# Editing a nanobody against arsenate reductase

The target is arsenate reductase from Alphaproteobacteria, an enzyme that converts arsenate to arsenite. The site spans a helix, a strand and nearby loops, mixing charged side chains with hydrophobic patches.

Target sequence: MDNIKIYHNPKCSKSREALKLLNNKGLTIDIVLYMVNRLTYNDLKLILNKLNITPNELIRKNEKKYKELISIKNNPTDDDLINFMIDHPNLIQRPIVEIDGKIVVARPPEKILDLIKSNMSP

Starting nanobody: QVQLQESGGGLVQPGGSLRLSCAASGSTFIPYTMGWYRQVPGKERELVATIDIGGDTDFADSARGRFTISRGNAKNTVYLQMNNLKPEDTAVYYCWSLEAGRRGTQTWGQGTQVTVSS

Structure prediction before any mutation:
Amino acid sequence: MDNIKIYHNPKCSKSREALKLLNNKGLTIDIVLYMVNRLTYNDLKLILNKLNITPNELIRKNEKKYKELISIKNNPTDDDLINFMIDHPNLIQRPIVEIDGKIVVARPPEKILDLIKSNMSP
Amino acid sequence: QVQLQESGGGLVQPGGSLRLSCAASGSTFIPYTMGWYRQVPGKERELVATIDIGGDTDFADSARGRFTISRGNAKNTVYLQMNNLKPEDTAVYYCWSLEAGRRGTQTWGQGTQVTVSS
């Protein structure tokens, strides 16, 4: 199990629990602090493709910022939603965990344990 | 190359208090988050408390209400005040930091023993 990546928001309890689970297994982790170093458009497109979901499924709709943005543009395209998430990274659902090419939005964080099991070859 | 230096562990009676200190050195970045994990031999490490650069804290349920965490003025030092200690708090306590450089980098201290026993 060699290629572990977490898109991590340290201010999010679910994201902290996910990192704790990975740390408790003694795994070497590539930590992407996307709130500090913004994801590019191409980064998000790749994440969406790997997750096999739409931008509408990835964006957090309960945030005040989301409600503000759709009040200005109330029929956003997929590209609009991706750009919202680039400009406002708190709108991205978290945590996102990738292990050896398999990727999940870890909500609940225990989904990471299932992802670890599926990457452990007999 | 961040280095973490812990101090303040030791032996204390149940109901007693200890204050753990940890200083980060050797980094060009102020750690984004610092905190404490603990480990009982043969068990997984567990998070005890964290504090970010903005002062926001998080605590394990077992620590909430008994422990407090603070950062020094320069943000590269973290303190854990542990009150009303119980035998269940006996563990090696590890300082931990997360730097927010180009990639997030975790650093672990060497650990300091806390023993709560009569």
């Amino acid at each position: 199990m060699d290629n572990i990546k977490i898109y991590h928001n340290p201010k999010c309890s679910k994201s902290r629990e996910a990192l704790k689970l990975l740390n408790n297994k003694g795994l070497t982790i590539d930590i992407v602090l996307y709130m500090v170093n913004r994801l590019t458009y191409n980064d998000l497109k790749l994440i969406l493709n790997k997750l096999n979901i739409t931008p509408n499924e990835l964006i957090r709709k309960n945030e005040k910022k989301y409600k503000e943005l759709i009040s200005i543009k109330n029929n956003p395209t997929d590209d609009d939603l991706i750009n919202f998430m680039i400009d406002h990274p708190n709108l991205i659902q978290r945590p996102i965990v990738e292990i050896d090419g398999k990727i999940v939005v870890a909500r609940p964080p225990e989904k990471i344990l299932d992802l670890i099991k599926s990457n452990m070859s007999p | 190359q961040v280095q973490l230096q812990e101090s303040g562990g030791g032996l204390v009676q149940p109901g007693g208090s200890l204050r753990l200190s940890c200083a980060a050195s050797g980094s060009t970045f102020i750690p984004y988050t610092m905190g404490w994990y603990r480990q009982v031999p043969g068990k997984e490490r567990e998070l005890v408390a964290t504090i970010d650069i903005g002062g926001d804290t998080d605590f394990a349920d077992s620590a909430r209400g008994r422990f407090t965490i603070s950062r020094g003025n320069a943000k590269n030092t973290v303190y854990l005040q542990m009150n009303n200690l119980k035998p269940e708090d006996t563990a090696v306590y590890y300082c931990w930091s997360l730097e927010a450089g180009r990639r997030g980098t975790q650093t672990w201290g060497q650990g300091t023993q806390v023993t709560v026993s009569s």

Every structure and binding outcome here comes from computation, not measurement. Residues are numbered sequentially along each chain, not by an antibody scheme.

Initially, the binder's CDR1 and CDR2 loops face target P10, K11 and R16, its framework meets the helix, and CDR3 follows the strand around target I31. Each candidate edits the parent, the best binder so far, and is carried forward only if it improves on it.

## 1. What does L98→I do in CDR3?

Result: It underperforms the parent in silico. Binder L98 rests against target I31, whereas the isoleucine candidate cannot be placed reliably. Branching nearer the backbone may fit this spot poorly.

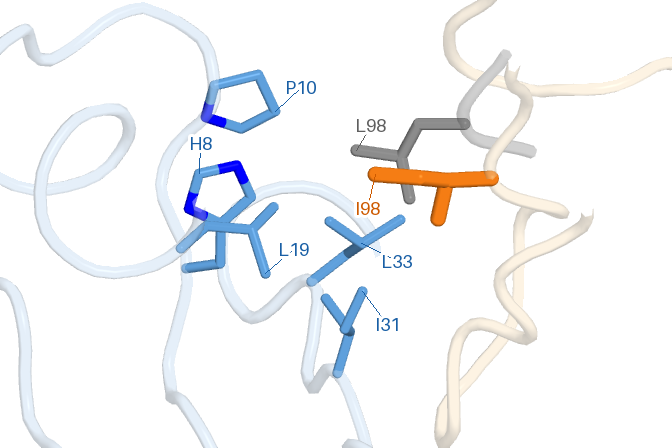
L98→I near target I31 and L33, with the old side chain gray, the new one orange and target residues blue. Throughout, dashed lines are the polar contacts of just the one model drawn; the text goes by what most predictions agree on, which may be fewer bonds.

## 2. How does R103→D fare in CDR3?

Result: A predicted loss. Binder R103 forms a salt bridge with target D30, and no dependable pose emerges with aspartate. Repulsion between two acids is a plausible cause.

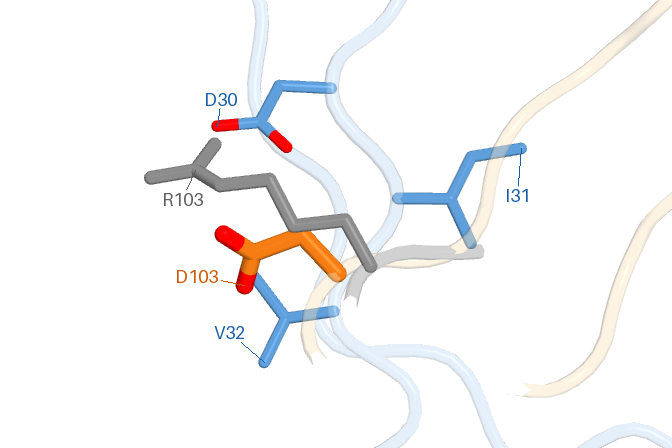
R103→D beside target D30, I31 and V32.

## 3. What about D58→Y with L98→V?

Result: The pair underperforms in silico. In CDR2, tyrosine removes the charge that pairs with target R16, while valine shortens the side chain facing target I31. The new pose is uncertain, and either edit could be responsible.

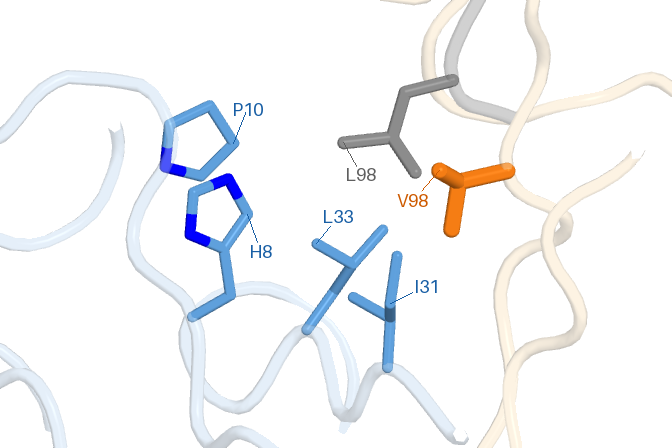
L98→V near target H8, P10, I31 and L33.

## 4. Does W96→T change the prediction?

Result: The candidate roughly ties, so the parent stays. Binder W96, in CDR3, lies against target L19. Threonine finds no lasting partner, but binder L98 picks up contact with target L33, which may compensate.

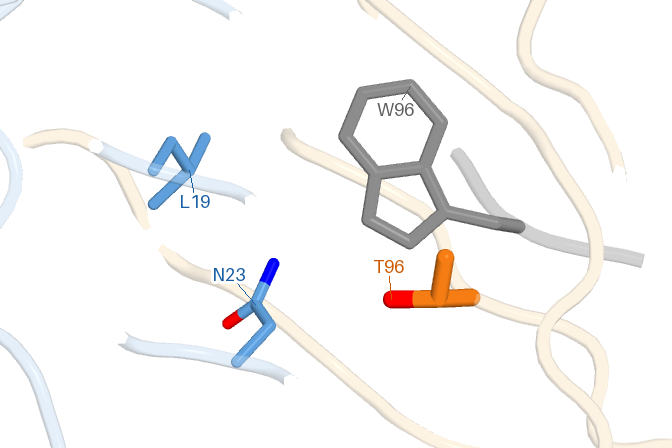
W96→T near target L19 and N23.

## 5. What happens with D52→E in CDR2?

Result: Little predicted change, and the edit is not kept. The longer acid pairs with target R16 instead of K11, apparently an even trade of salt bridges.

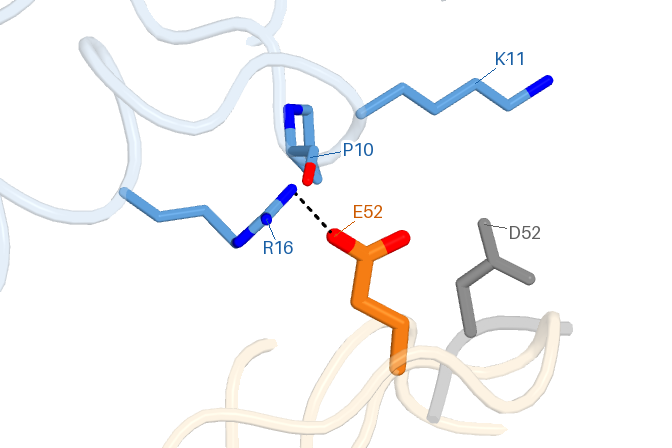
D52→E with target P10, K11 and R16.

## 6. How do Y32→F and G54→D fare together?

Result: A large predicted gain makes this the new parent. In CDR1, phenylalanine lacks tyrosine's hydroxyl, keeps the contact with target P10 and adds K11. In CDR2, aspartate forms a salt bridge to that lysine, where glycine had no stable contact.

Binder framework residues R45 and L47 also gain backbone hydrogen bonds with target N24, while binder L98 loosens from target I31. A ring and an acid plausibly suit lysine's hydrocarbon stem and charged tip, but neither edit is tested alone.

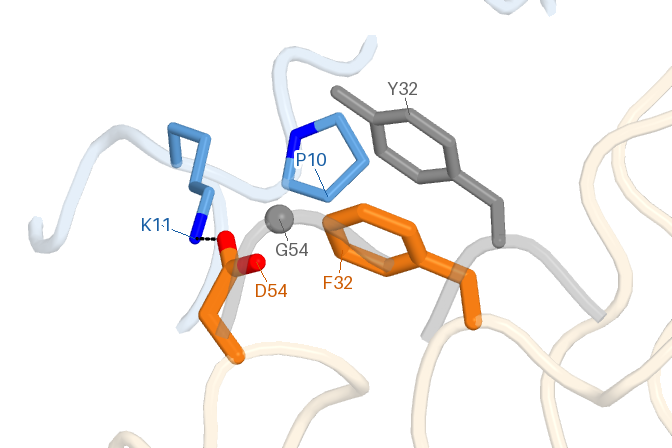
Y32→F and G54→D beside target P10 and K11.

## 7. What do L98→Q, G101→P and Q106→H do?

Result: They underperform heavily in silico. Binder L98 and G101 only graze the target, but Q106 hydrogen-bonds to target N23 and rests on I31. Disturbing those contacts or stiffening CDR3 with proline could hurt, though there is no reliable pose to check.

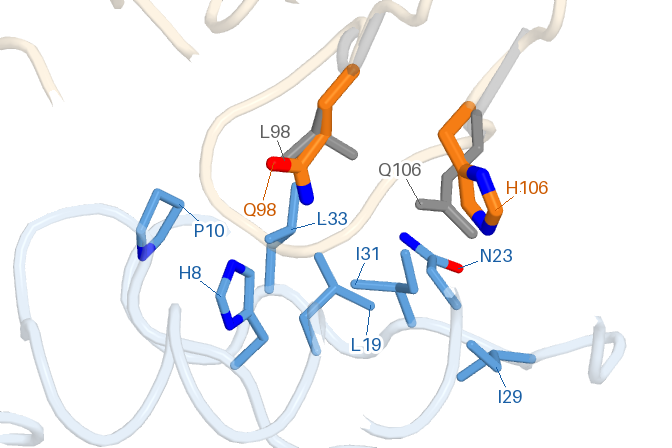
Q106→H and L98→Q overlaid on the parent's pose, near target L19, N23 and I31.

## 8. What follows from R102→T, R103→E and Q106→K?

Result: The predicted loss is large. In the parent, these CDR3 positions bond to target N37, D30 and N23, respectively. The candidate sits differently: T102 brushes target N24, E103 pairs with target K25, and K106 reaches target E110 and D114. The new salt bridges apparently cannot replace the original arrangement.

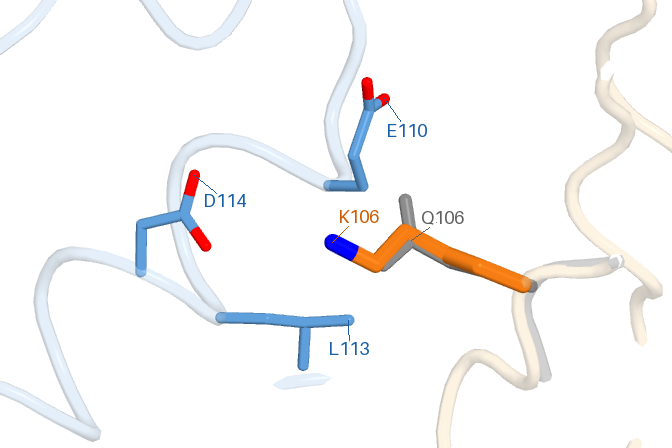
Q106→K near target E110, L113 and D114, with the parent overlaid on the candidate's pose.

## 9. How about T33→S, E99→R and T105→I?

Result: The candidate outperforms in silico, and all three edits carry forward. Their own contacts do not explain why: before and after, position 99 only skims target L33 and the others have no steady partner.

Elsewhere, binder R45 gains a hydrogen bond to the backbone of target N23. Binder R103 settles against target V32, although it also nears the like charge of target K5.

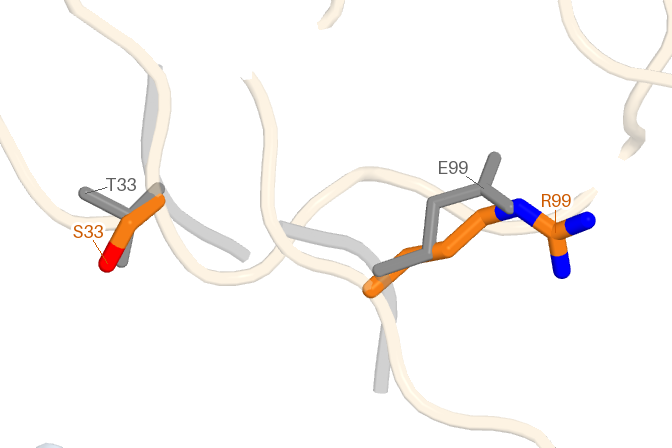
E99→R and T33→S, with no target residue close enough to draw.

## 10. What does G104→M do in CDR3?

Result: It brings a large predicted loss. Binder G104 shares a backbone-to-backbone hydrogen bond with target I31, and methionine leaves the pose unresolved. Such a close approach may leave little room for a long side chain.

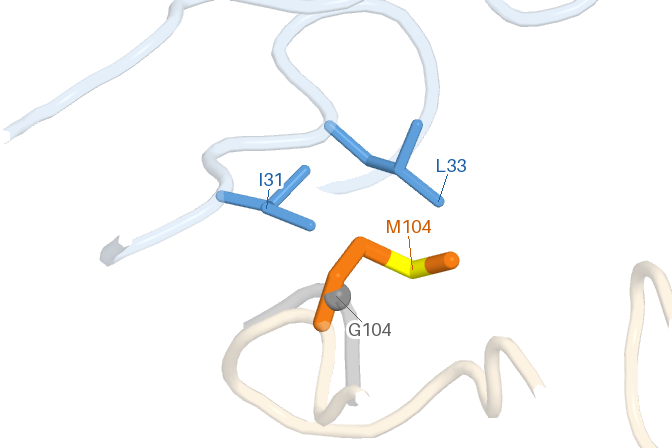
G104→M beside target I31 and L33.

## 11. How does D58→Y fare with L98→H?

Result: This pair underperforms by a wide margin in silico. Tyrosine again removes the acid facing target R16, and histidine adds a polar ring where leucine lightly touches target H8, P10, L19 and I31. No trustworthy pose emerges, and the two effects cannot be separated.

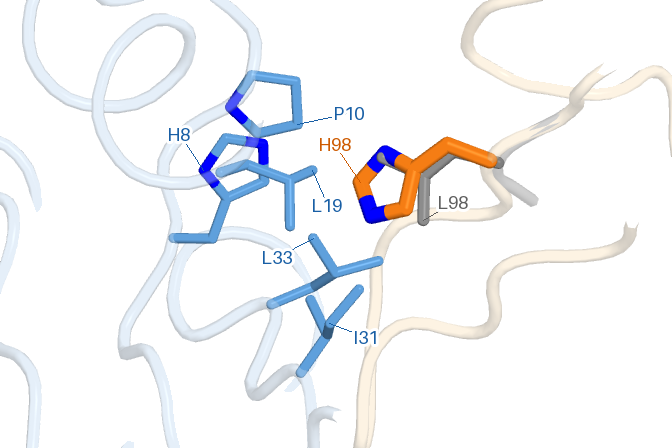
L98→H overlaid on the parent's pose, near target H8, P10, L19 and I31.

## 12. What about L98→Y with R102→T?

Result: A large predicted loss, with no settled placement. Tyrosine may crowd the space near target I31 that leucine occupies loosely. Threonine might instead disturb the backbone hydrogen bond between binder R102 and target N37.

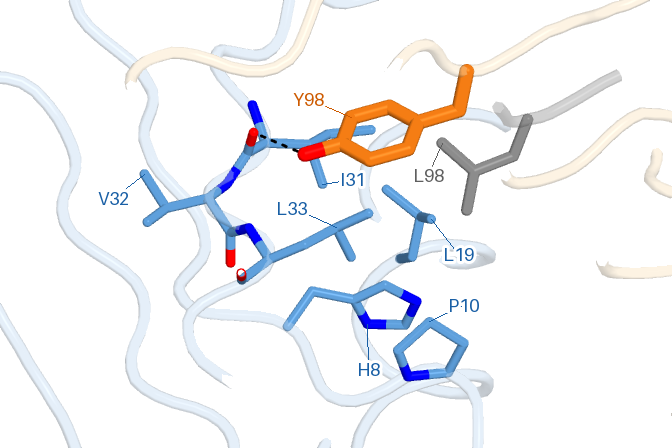
L98→Y near target H8, P10, L19 and I31.

## 13. What comes of D54→E and R102→Y?

Result: The prediction is about level, and the parent stays. Glutamate keeps the salt bridge to target K11, and tyrosine keeps the backbone hydrogen bond to target N37. A bond made through the backbone can survive a very different side chain.

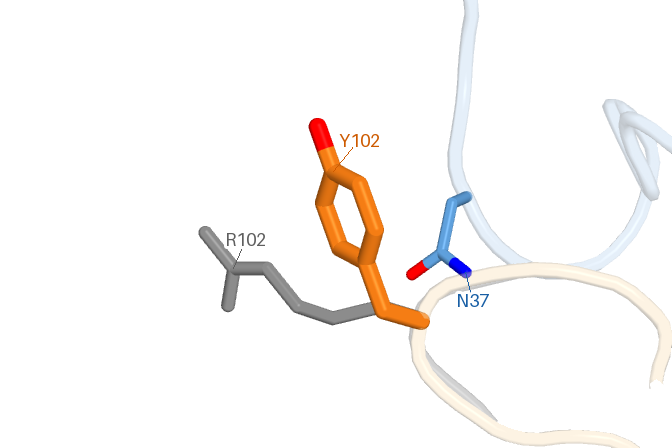
R102→Y beside target N37.

## 14. How do R102→G, R103→Y and Q106→L fare?

Result: Together they underperform sharply in silico. Tyrosine cannot form the salt bridge to target D30, leucine's side chain cannot hydrogen-bond to target N23, and glycine may loosen the loop by target N37. With the pose uncertain, any of these could contribute.

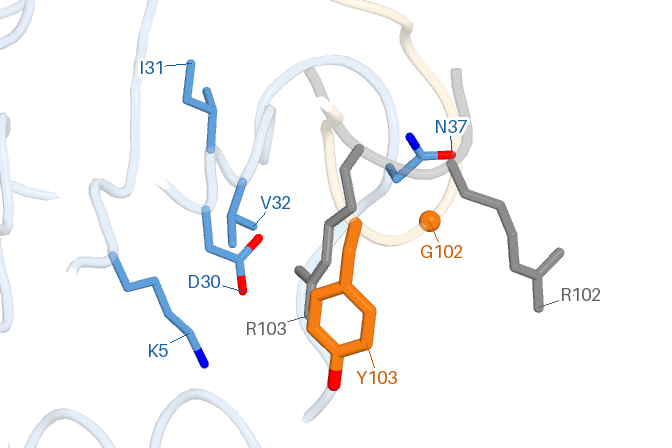
R103→Y and R102→G near target D30, V32 and N37.

## 15. What happens with R103→F and G104→A?

Result: A large loss is predicted. Phenylalanine gives up arginine's contacts with target D30, I31 and V32. Alanine touches target I31 and L33 but lacks glycine's backbone hydrogen bond.

Hydrogen bonds also disappear from binder R45 to target N23, and from binder G101 and R102 to target N37. Added packing seems a poor substitute for this polar network.

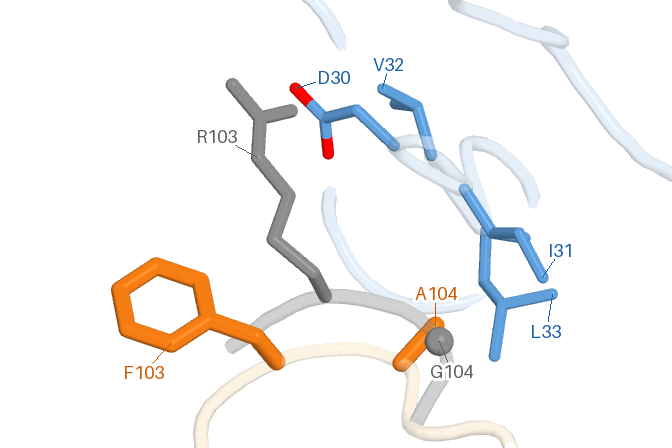
R103→F and G104→A along target D30, I31, V32 and L33.

## 16. What do I30→R and D54→G do?

Result: The candidate is on par in silico and is not kept. Binder position 30, in CDR1, has no lasting contact either way, while positions 52 and 54 both lose salt bridges to target K11. Those bridges may be dispensable, unless the new arginine compensates in a way the contacts do not show.

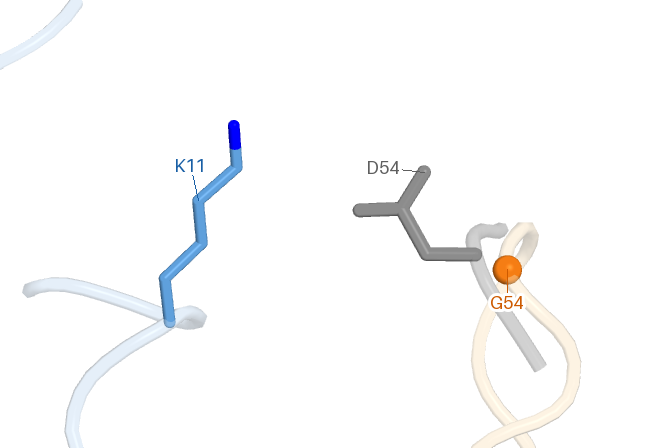
D54→G beside target K11.

## 17. How does A100→L fare in CDR3?

Result: It outperforms in silico and becomes the parent. Alanine scarcely reaches target L33, whereas leucine nestles against both P10 and L33. Covering this hydrophobic patch probably explains the gain. Meanwhile, binder G101 loses its hydrogen bond to target N37, and binder R103 no longer sits close to target K5.

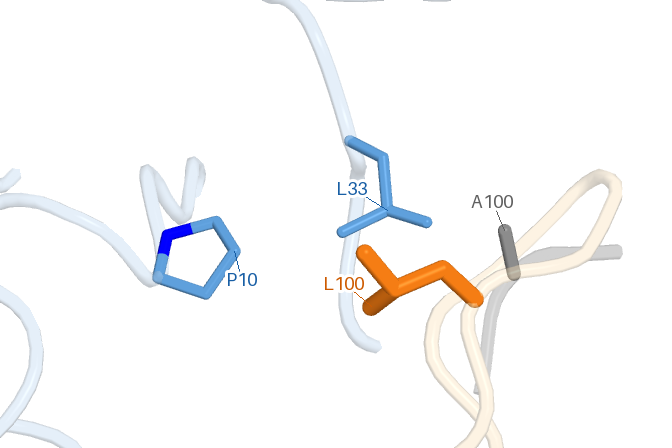
A100→L with target P10 and L33.

## 18. What does L100→I do?

Result: The edit gives a predicted loss, so leucine stays. Isoleucine holds on to target L33 but trades P10 for V36. As the two side chains are equal in size, shape and reach toward P10 seem to matter.

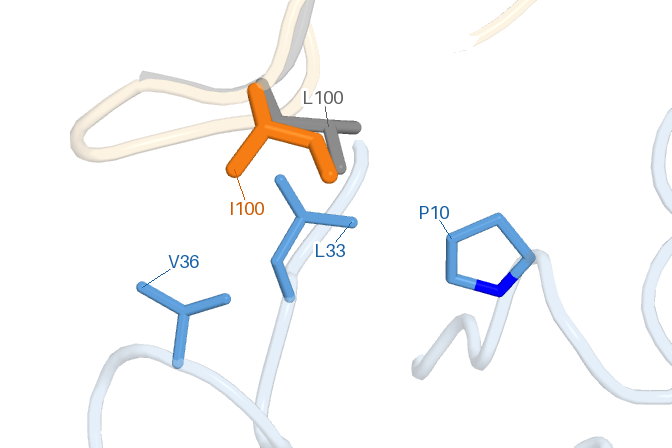
L100→I with target P10, L33 and V36.

## The resulting design

Candidate 17 is the best overall, carrying Y32→F, T33→S, G54→D, E99→R, A100→L and T105→I. It far outperforms the start in silico, and its interface is predicted with confidence.

Final sequence: QVQLQESGGGLVQPGGSLRLSCAASGSTFIPFSMGWYRQVPGKERELVATIDIDGDTDFADSARGRFTISRGNAKNTVYLQMNNLKPEDTAVYYCWSLRLGRRGIQTWGQGTQVTVSS

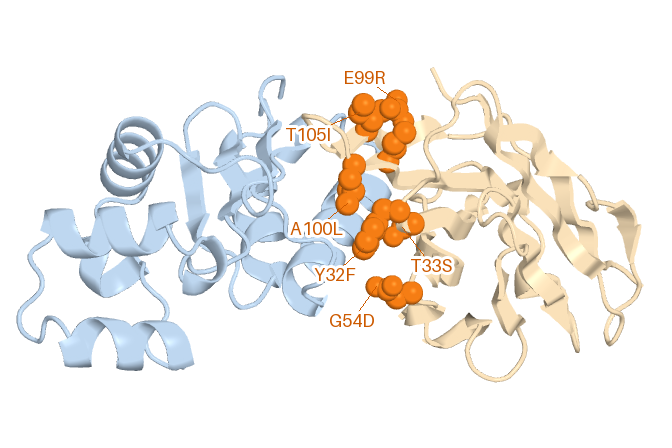
The final complex, with the target pale blue, the binder pale orange and side chains that differ from the start as orange spheres.

## What this target wants from a binder

Along the strand, the predictions favor a close-fitting CDR3: arginine at 103 for target D30, and glycine at 104 for backbone pairing with target I31. Binder Q106 links target N23 and I31, though it is never edited alone. Position 102 bonds to target N37 through the backbone and accepts tyrosine as well as arginine.

Around target P10, they favor hydrophobic side chains: leucine at binder 100 and, less certainly, phenylalanine at 32. An acid at binder 58 complements target R16, while salt bridges to target K11 appear less important. The binder's unedited framework residues Y37, E44, R45, L47 and W108 cover the helix, supplying packing, hydrogen bonds and an acid for target K25.

The predictions disfavor an acid at binder 103, bulk at 104 and isoleucine in place of L100. They also favor leaving binder L98 alone: its contacts are light, yet every candidate that replaces it underperforms in silico.